Researcher: The target is an HPt domain-containing protein from unclassified Bdellovibrionales: MNAPIGVDADILDGFRKESTQLLQELSKIVEKIESSHDSFPSGCLTDFSQKIDRIMGTAKTIATMSPEHVGLKRIGDLAAVCKAVGYKAAEKKATNLLPLFAAFWTDAIEVIQNLIDALDDADKTNQIFNSFSSVLQSRLQWLAKKVR

The starting minibinder is: MDEMSKELLEFFKDMDEPLRVVGFAVVILLDAIDDPDFAEISIEAKAERLTGYGLSYDEAYEVAERLYEAAQ

Structure prediction before any mutation:
């Protein structure tokens, strides 16, 4: 008899479907945020944070059943970073930084979708996550220059 | 110290190191909008302030170095 079954396939399939739908909605919200030139889009940021929080919470909850599942952990972690950026953006009302936040969220949404699509392939999951680290560094450099 | 920033940093505690450091740095840079001297103080002074967020000094120093280099 092989190793115990990890996460139920029906649970993972439900997560994939719900999260893919949420990511499509998130992409539309980011487009609205990106096109907000004259006024700070607080409502869009709240909506963004609530939806990304749903992805984060579901991924982390499923991961408690299979703590060794690297893909679920990485989806949850990336969603948490997106959420943190959204909360700080809303708190600071930094309208001039919204294009940078939108670019970051667009990159992160694409990565999260790719991780969802590769949940059953650990090598691909690691490849996707590692390639995103350099993008994060570039975004940090841009933010640091914009703040000062 | 911003209470929301402390709560947000709890999300990062168990992340893999590259993402954890970047997450810390983003939150701290956004707080620094309200601190006009932050960009100009030394890496050691940055690190000392960052321990106020609950980071160990070694981790705070790594974040402070990353922030200093990014501002170049």
């Amino acid at each position: 008899m092989n190793a115990p079954i990890g996460v139920d396939a029906d649970i993972l399939d439900g997560f994939r479907k719900e999260s893919t739908q949420l990511l499509q909605e998130l992409s539309k919200i980011v487009e609205k945020i990106e096109s907000s030139h004259d006024s700070f889009p607080s409502g869009c940021l709240t909506d963004f944070s609530q939806k990304i929080d749903r992805i984060m919470g579901t991924a982390k909850t499923i991961a408690t059943m299979s703590p060794e599942h690297v893909g679920l952990k990485r989806i949850g972690d990336l969603a948490a970073v997106c959420k943190a950026v959204g909360y700080k953006a809303a708190e600071k009302k930094a309208t001039n930084l919204l294009p940078l936040f939108a670019a970051f969220w667009t990159d992160a949404i694409e990565v999260i979708q790719n991780l969802i699509d590769a949940l059953d392939d650990a090598d691909k999951t690691n490849q996707i996550f590692n390639s995103f680290s350099s993008v994060l560094q570039s975004r940090l450099q841009w933010l640091a220059k914009k703040v000062r | 110290m911003d209470e929301m920033s402390k709560e947000l940093l709890e999300f990062f505690k168990d992340m893999d190191e590259p993402l954890r450091v970047v997450g810390f740095a983003v939150v701290i840079l956004l707080d620094a909008i309200d601190d006009p001297d932050f960009a100009e103080i030394s890496i050691e002074a940055k690190a000392e302030r960052l321990t106020g967020y609950g980071l160990s000094y070694d981790e705070a120093y790594e974040v402070a170095e990353r922030l200093y280099e990014a501002a170049q």

Modeller: All structures and binding changes here are computed predictions, not laboratory measurements.

Researcher: What does M15W do in the binder's loop before helix 2?

Modeller: It gives a poorer predicted binder. Met15 rests against the target's Asp77 and Val81, and with tryptophan the binder cannot be placed reliably. The rigid ring may not fit where flexible methionine does.

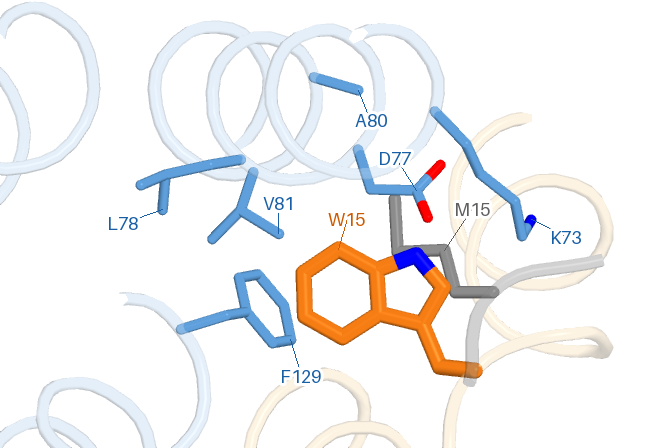
M15W near target Asp77 and Val81, with the old side chain gray, the new orange and target residues blue. These views use one predicted model apiece and draw its polar contacts as dashes; a bond that most other predictions lack is treated as absent in the text.

Researcher: And V22N+A25Y+R66Y, across helices 2 and 4?

Modeller: This is a poorer predicted binder too. Originally Val22 meets target Leu136, while Ala25 and Arg66 meet target Leu140. No dependable complex emerges, perhaps because these leucines suit neither added polarity nor crowding, though no single mutation can be blamed.

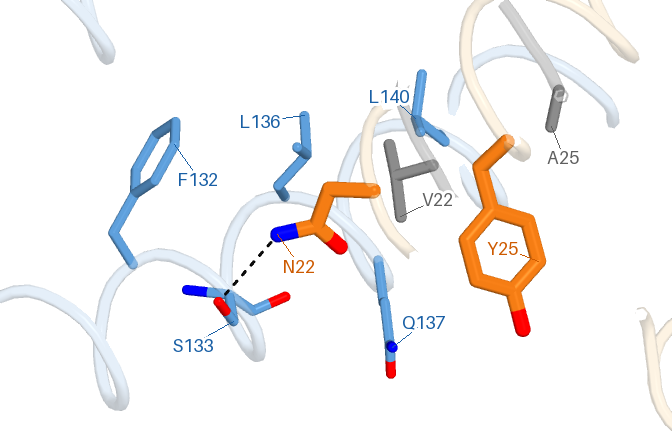
V22N and A25Y beside target Leu136 and Leu140.

Researcher: What about D31E in helix 2?

Modeller: The predicted binder is poorer. Asp31 forms a salt bridge with target Lys88, near the like-charged Glu91. Glutamate keeps the charge and adds length, but the resulting placement is too uncertain to explain the loss.

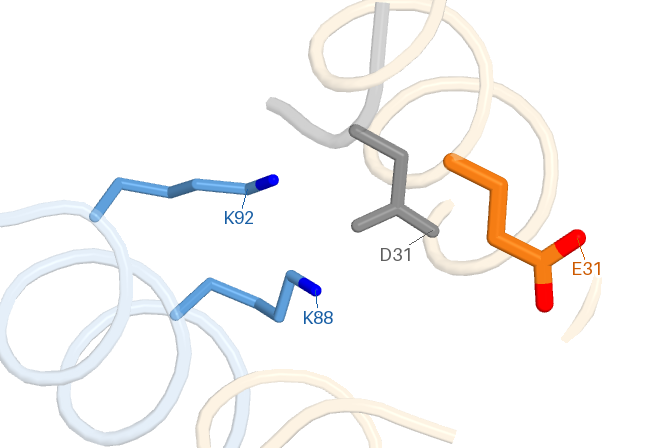
D31E laid onto the earlier design's pose, with target Lys88 and Lys92.

Researcher: How does A25V+L29F+A70E fare?

Modeller: It makes a poorer predicted binder. The original residues, on helices 2 and 4, cover target Leu140, Gln141, Leu143 and Ala144. All three grow, so crowding is plausible, but there is no trustworthy pose to check.

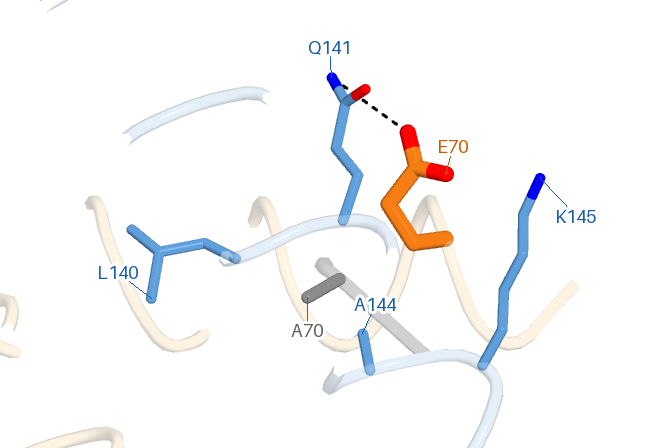
A70E near target Leu140, Gln141 and Ala144.

Researcher: And L67M in helix 4?

Modeller: Predicted binding is about unchanged, so Leu67 stays. It has no consistent target contact, and methionine only grazes target Ala144, although binder Leu29 now reaches target Val147.

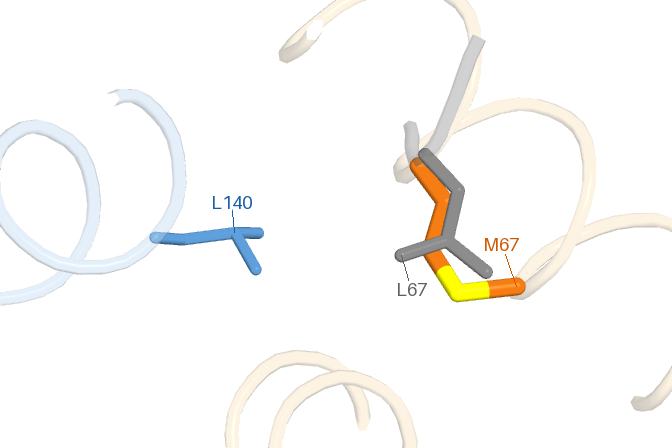
L67M with target Leu140.

Researcher: What happens with L30D in helix 2?

Modeller: The result is a poorer predicted binder. Leu30 lies against target Lys88 and Phe101, whereas the variant finds no convincing position. Burying a carboxylate beside an aromatic ring is probably costly.

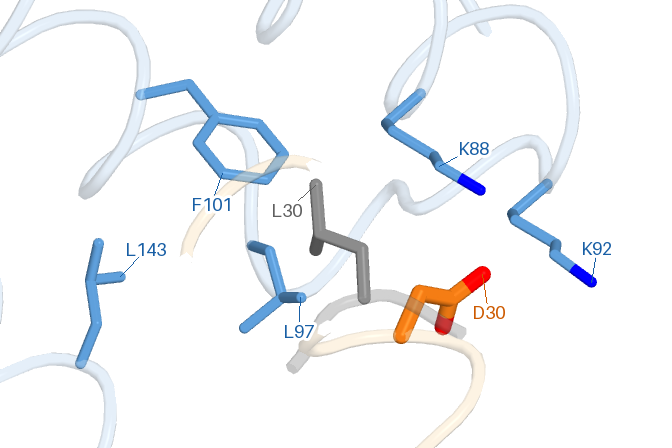
L30D beside target Lys88 and Phe101.

Researcher: What about V22F in that helix?

Modeller: That is a far better predicted binder, and becomes the best design so far. Valine reaches only target Leu136, while phenylalanine also meets Val81, Phe104, Arg139 and Leu140. Its ring appears to fill a largely hydrophobic pocket between target helices.

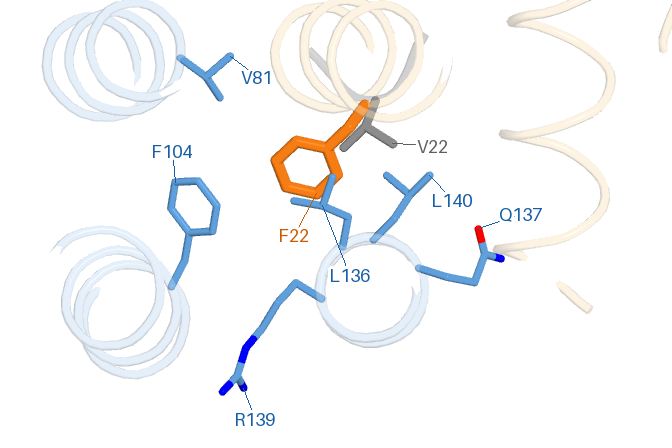
V22F among target Val81, Phe104, Leu136, Arg139 and Leu140.

Researcher: On that design, what does F22Y+R66K+A71L do?

Modeller: It yields a comparable predicted binder and is not kept. Tyr22 touches target Leu136, Gln137 and Leu140 but loses Val81, Phe104 and Arg139, and Lys66 only brushes the Leu140 that arginine leans on. Meanwhile Leu71 reaches beyond alanine to target Val147 and Arg148, with a backbone hydrogen bond to the latter. Gains and losses may cancel.

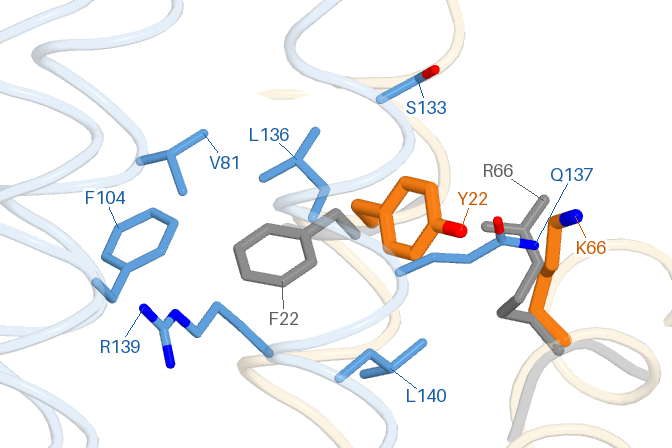
F22Y and R66K near target Leu136, Gln137 and Leu140.

Researcher: And D31L?

Modeller: It is a far poorer predicted binder than the best design so far. The salt bridge to target Lys88 disappears, and leucine hardly meets that residue. Extra nonpolar contacts along binder helix 2 apparently cannot replace the charge pairing.

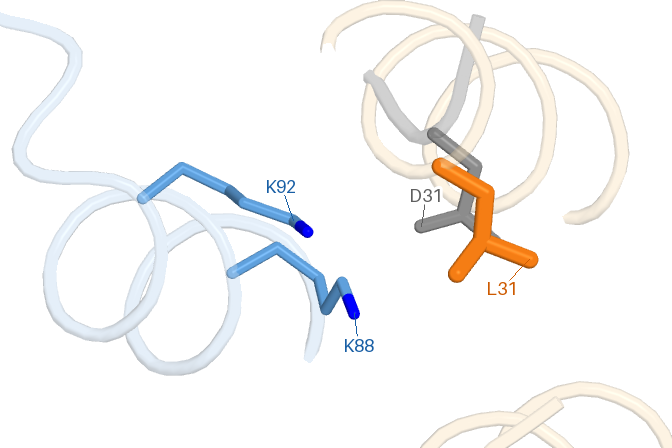
D31L with target Lys88 and Lys92.

Researcher: How about A71G, at the end of helix 4?

Modeller: The predicted binder is about as good, and Ala71 stays. Both residues merely skim target Ala144, with glycine also grazing Arg148, so the methyl group seems to contribute little.

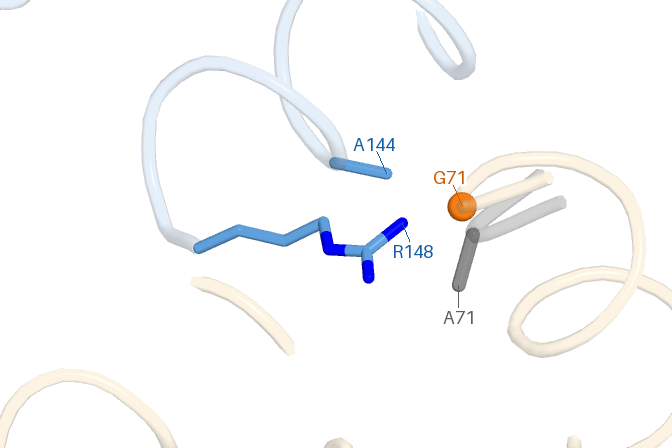
A71G near target Ala144 and Arg148.

Researcher: What does D31E do with the binder's Phe22 in place?

Modeller: Again it makes a poorer predicted binder. Glutamate keeps the bridge to target Lys88 and adds one to Lys92, while remaining near Glu91. These contacts do not explain the decline; aspartate's shorter reach may simply fit better.

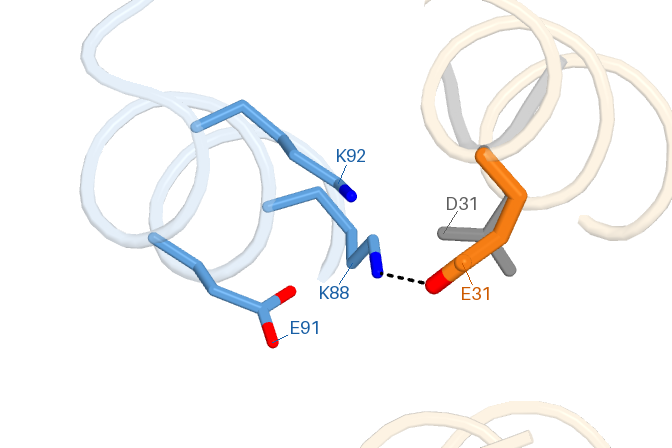
D31E among target Lys88, Glu91 and Lys92.

Researcher: And the F22L trial?

Modeller: Leucine gives a poorer predicted binder. It retains target Leu136 and Leu140 and adds Gln137, but loses Val81, Phe104 and Arg139. Hydrophobicity alone seems insufficient without the ring's size and shape.

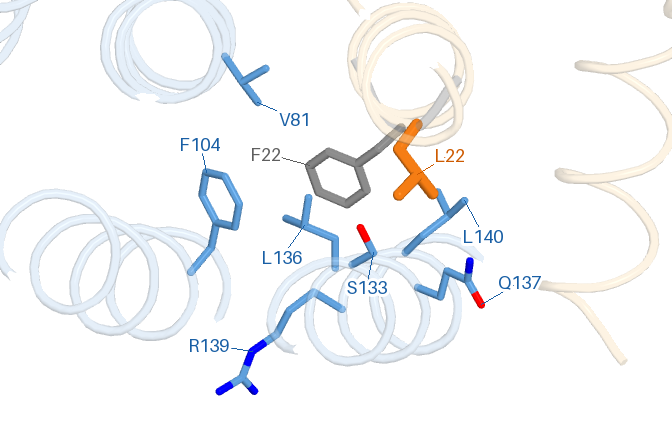
F22L with target Val81, Phe104, Leu136 and Leu140.

Researcher: What about P18I, early in helix 2?

Modeller: The predicted binder is far poorer. Proline touches target Ser133, and isoleucine adds Phe129 and Leu136. However, binder Ser5 and Leu8 lose target Lys88, and binder Ala25 loses target Leu140, as other helix 1 contacts form. Proline's constrained backbone may keep the helices aligned.

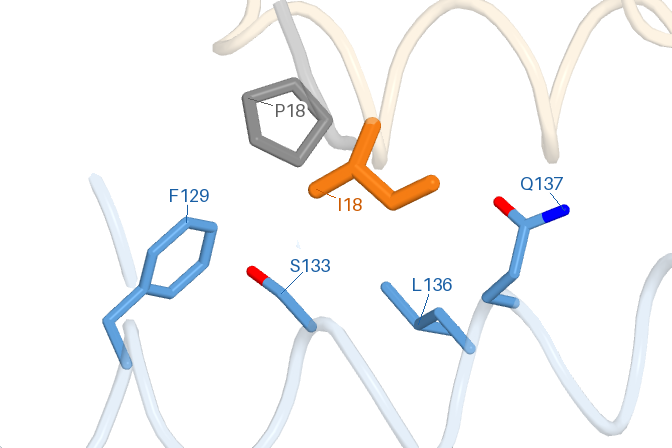
P18I beside target Phe129, Ser133 and Leu136.

Researcher: How does F11E in helix 1 fare?

Modeller: It is a better predicted binder and is carried forward. Phe11 touches target Lys83 in the starting design, but by now neither it nor glutamate holds a lasting contact, and binder Ile33 loses target Val147. The contacts leave the gain unexplained, though a charged residue may suit an exposed position.

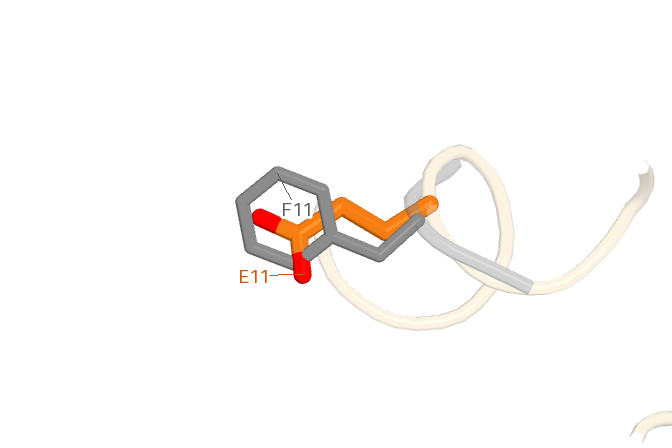
F11E, with no target residue close enough to draw.

Researcher: And L8I+D16N+L30I?

Modeller: Together they make a better predicted binder, now the best design so far. Like the leucines, Ile8 meets target Ala84 and Lys88, and Ile30 meets target Lys88 and Phe101. In the loop, Asn16 gives up aspartate's salt bridge to target Arg74 and contact with Phe129, only brushing Lys73 and Asp77. Binder Phe12, Pro18 and Ile33 gain target Ala80, Leu136 and Val147, respectively. The fit may be snugger, but no mutation can be credited alone.

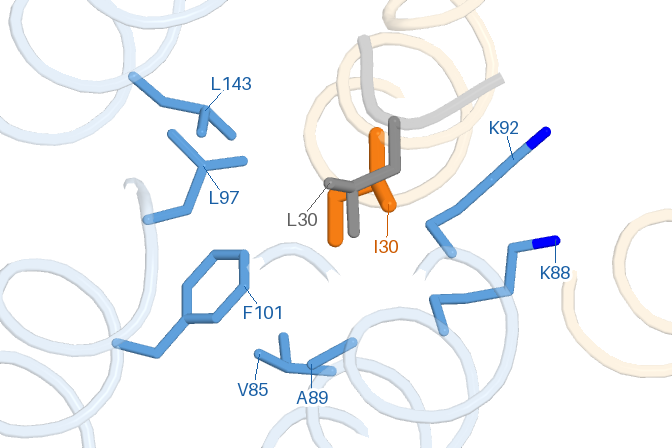
L30I among target Lys88, Leu97 and Phe101.

Researcher: What does V27I do in helix 2?

Modeller: It produces a poorer predicted binder. Isoleucine adds target Ala84 to valine's contact with Lys88, but binder Ile8 loses that lysine and Pro18 loses target Ser133 and Leu136. Binder Glu11 also approaches the like-charged target Asp53. Despite a new salt bridge from binder Glu7 to target Lys83, the extra bulk may shift the binder unfavorably.

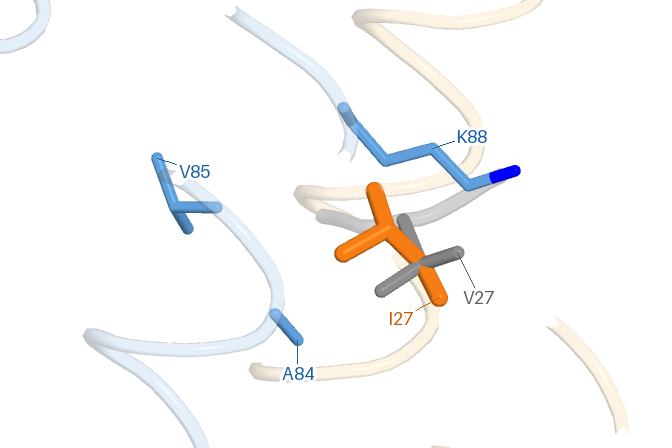
V27I near target Ala84, Val85 and Lys88.

Researcher: And M4A in helix 1?

Modeller: That variant is a far poorer predicted binder. Methionine spans target Tyr87 and Glu91, while alanine reaches only Tyr87. Target Lys88 also loses its salt bridge with binder Asp2 and its contact with Ile8, suggesting that the long side chain steadies helix 1.

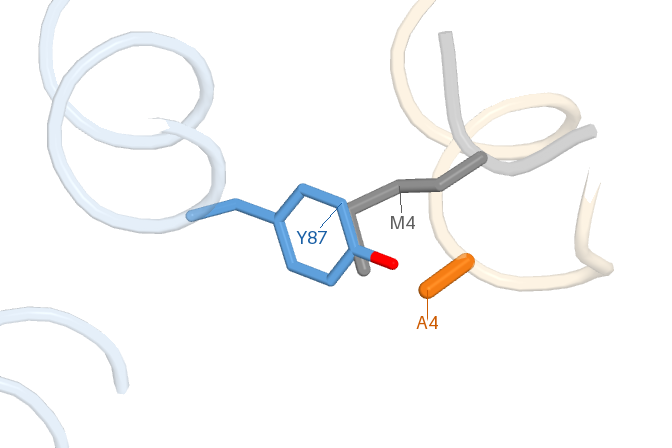
M4A beside target Tyr87, with the old binder laid onto the new pose.

Researcher: Which design is best overall?

Modeller: The one carrying L8I+F11E+D16N+V22F+L30I, a far better predicted binder than the start: MDEMSKEILEEFKDMNEPLRVFGFAVVILIDAIDDPDFAEISIEAKAERLTGYGLSYDEAYEVAERLYEAAQ

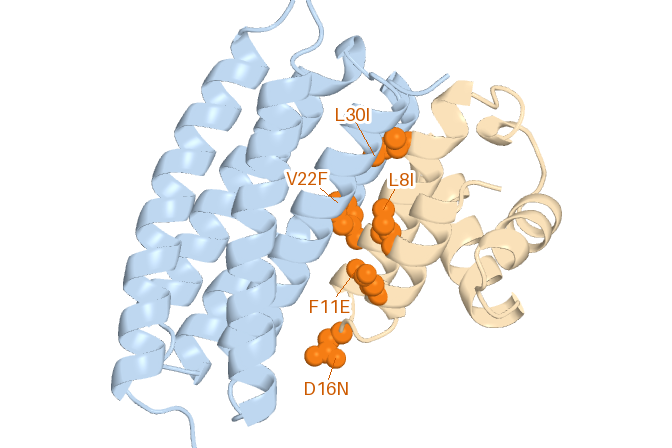
The final complex, with the target pale blue, the binder pale orange and side chains that differ from the start as orange spheres.

Researcher: What does this target want from a binder?

Modeller: The predictions favor a hydrophobic face on helix 2, above all phenylalanine at position 22, against target Val81, Phe104, Leu136 and Leu140. Binder Leu19, Leu29 and a leucine or isoleucine at 30 extend that face. Target Lys88 is surrounded by the binder's nonpolar residues at 8, 27 and 30, a hydrogen bond from Ser5 and salt bridges from Asp2 and Asp31.

On the binder, they also favor methionine at 4 and 15, proline at 18 and glutamate at 11, while 67 and 71 tolerate the changes tried. They disfavor smaller side chains at 4 or 22, extra bulk at 15 or 27, aspartate at 30, and lengthening or neutralizing Asp31. Added contacts alone do not ensure better predicted binding, especially when those around target Lys88 are lost.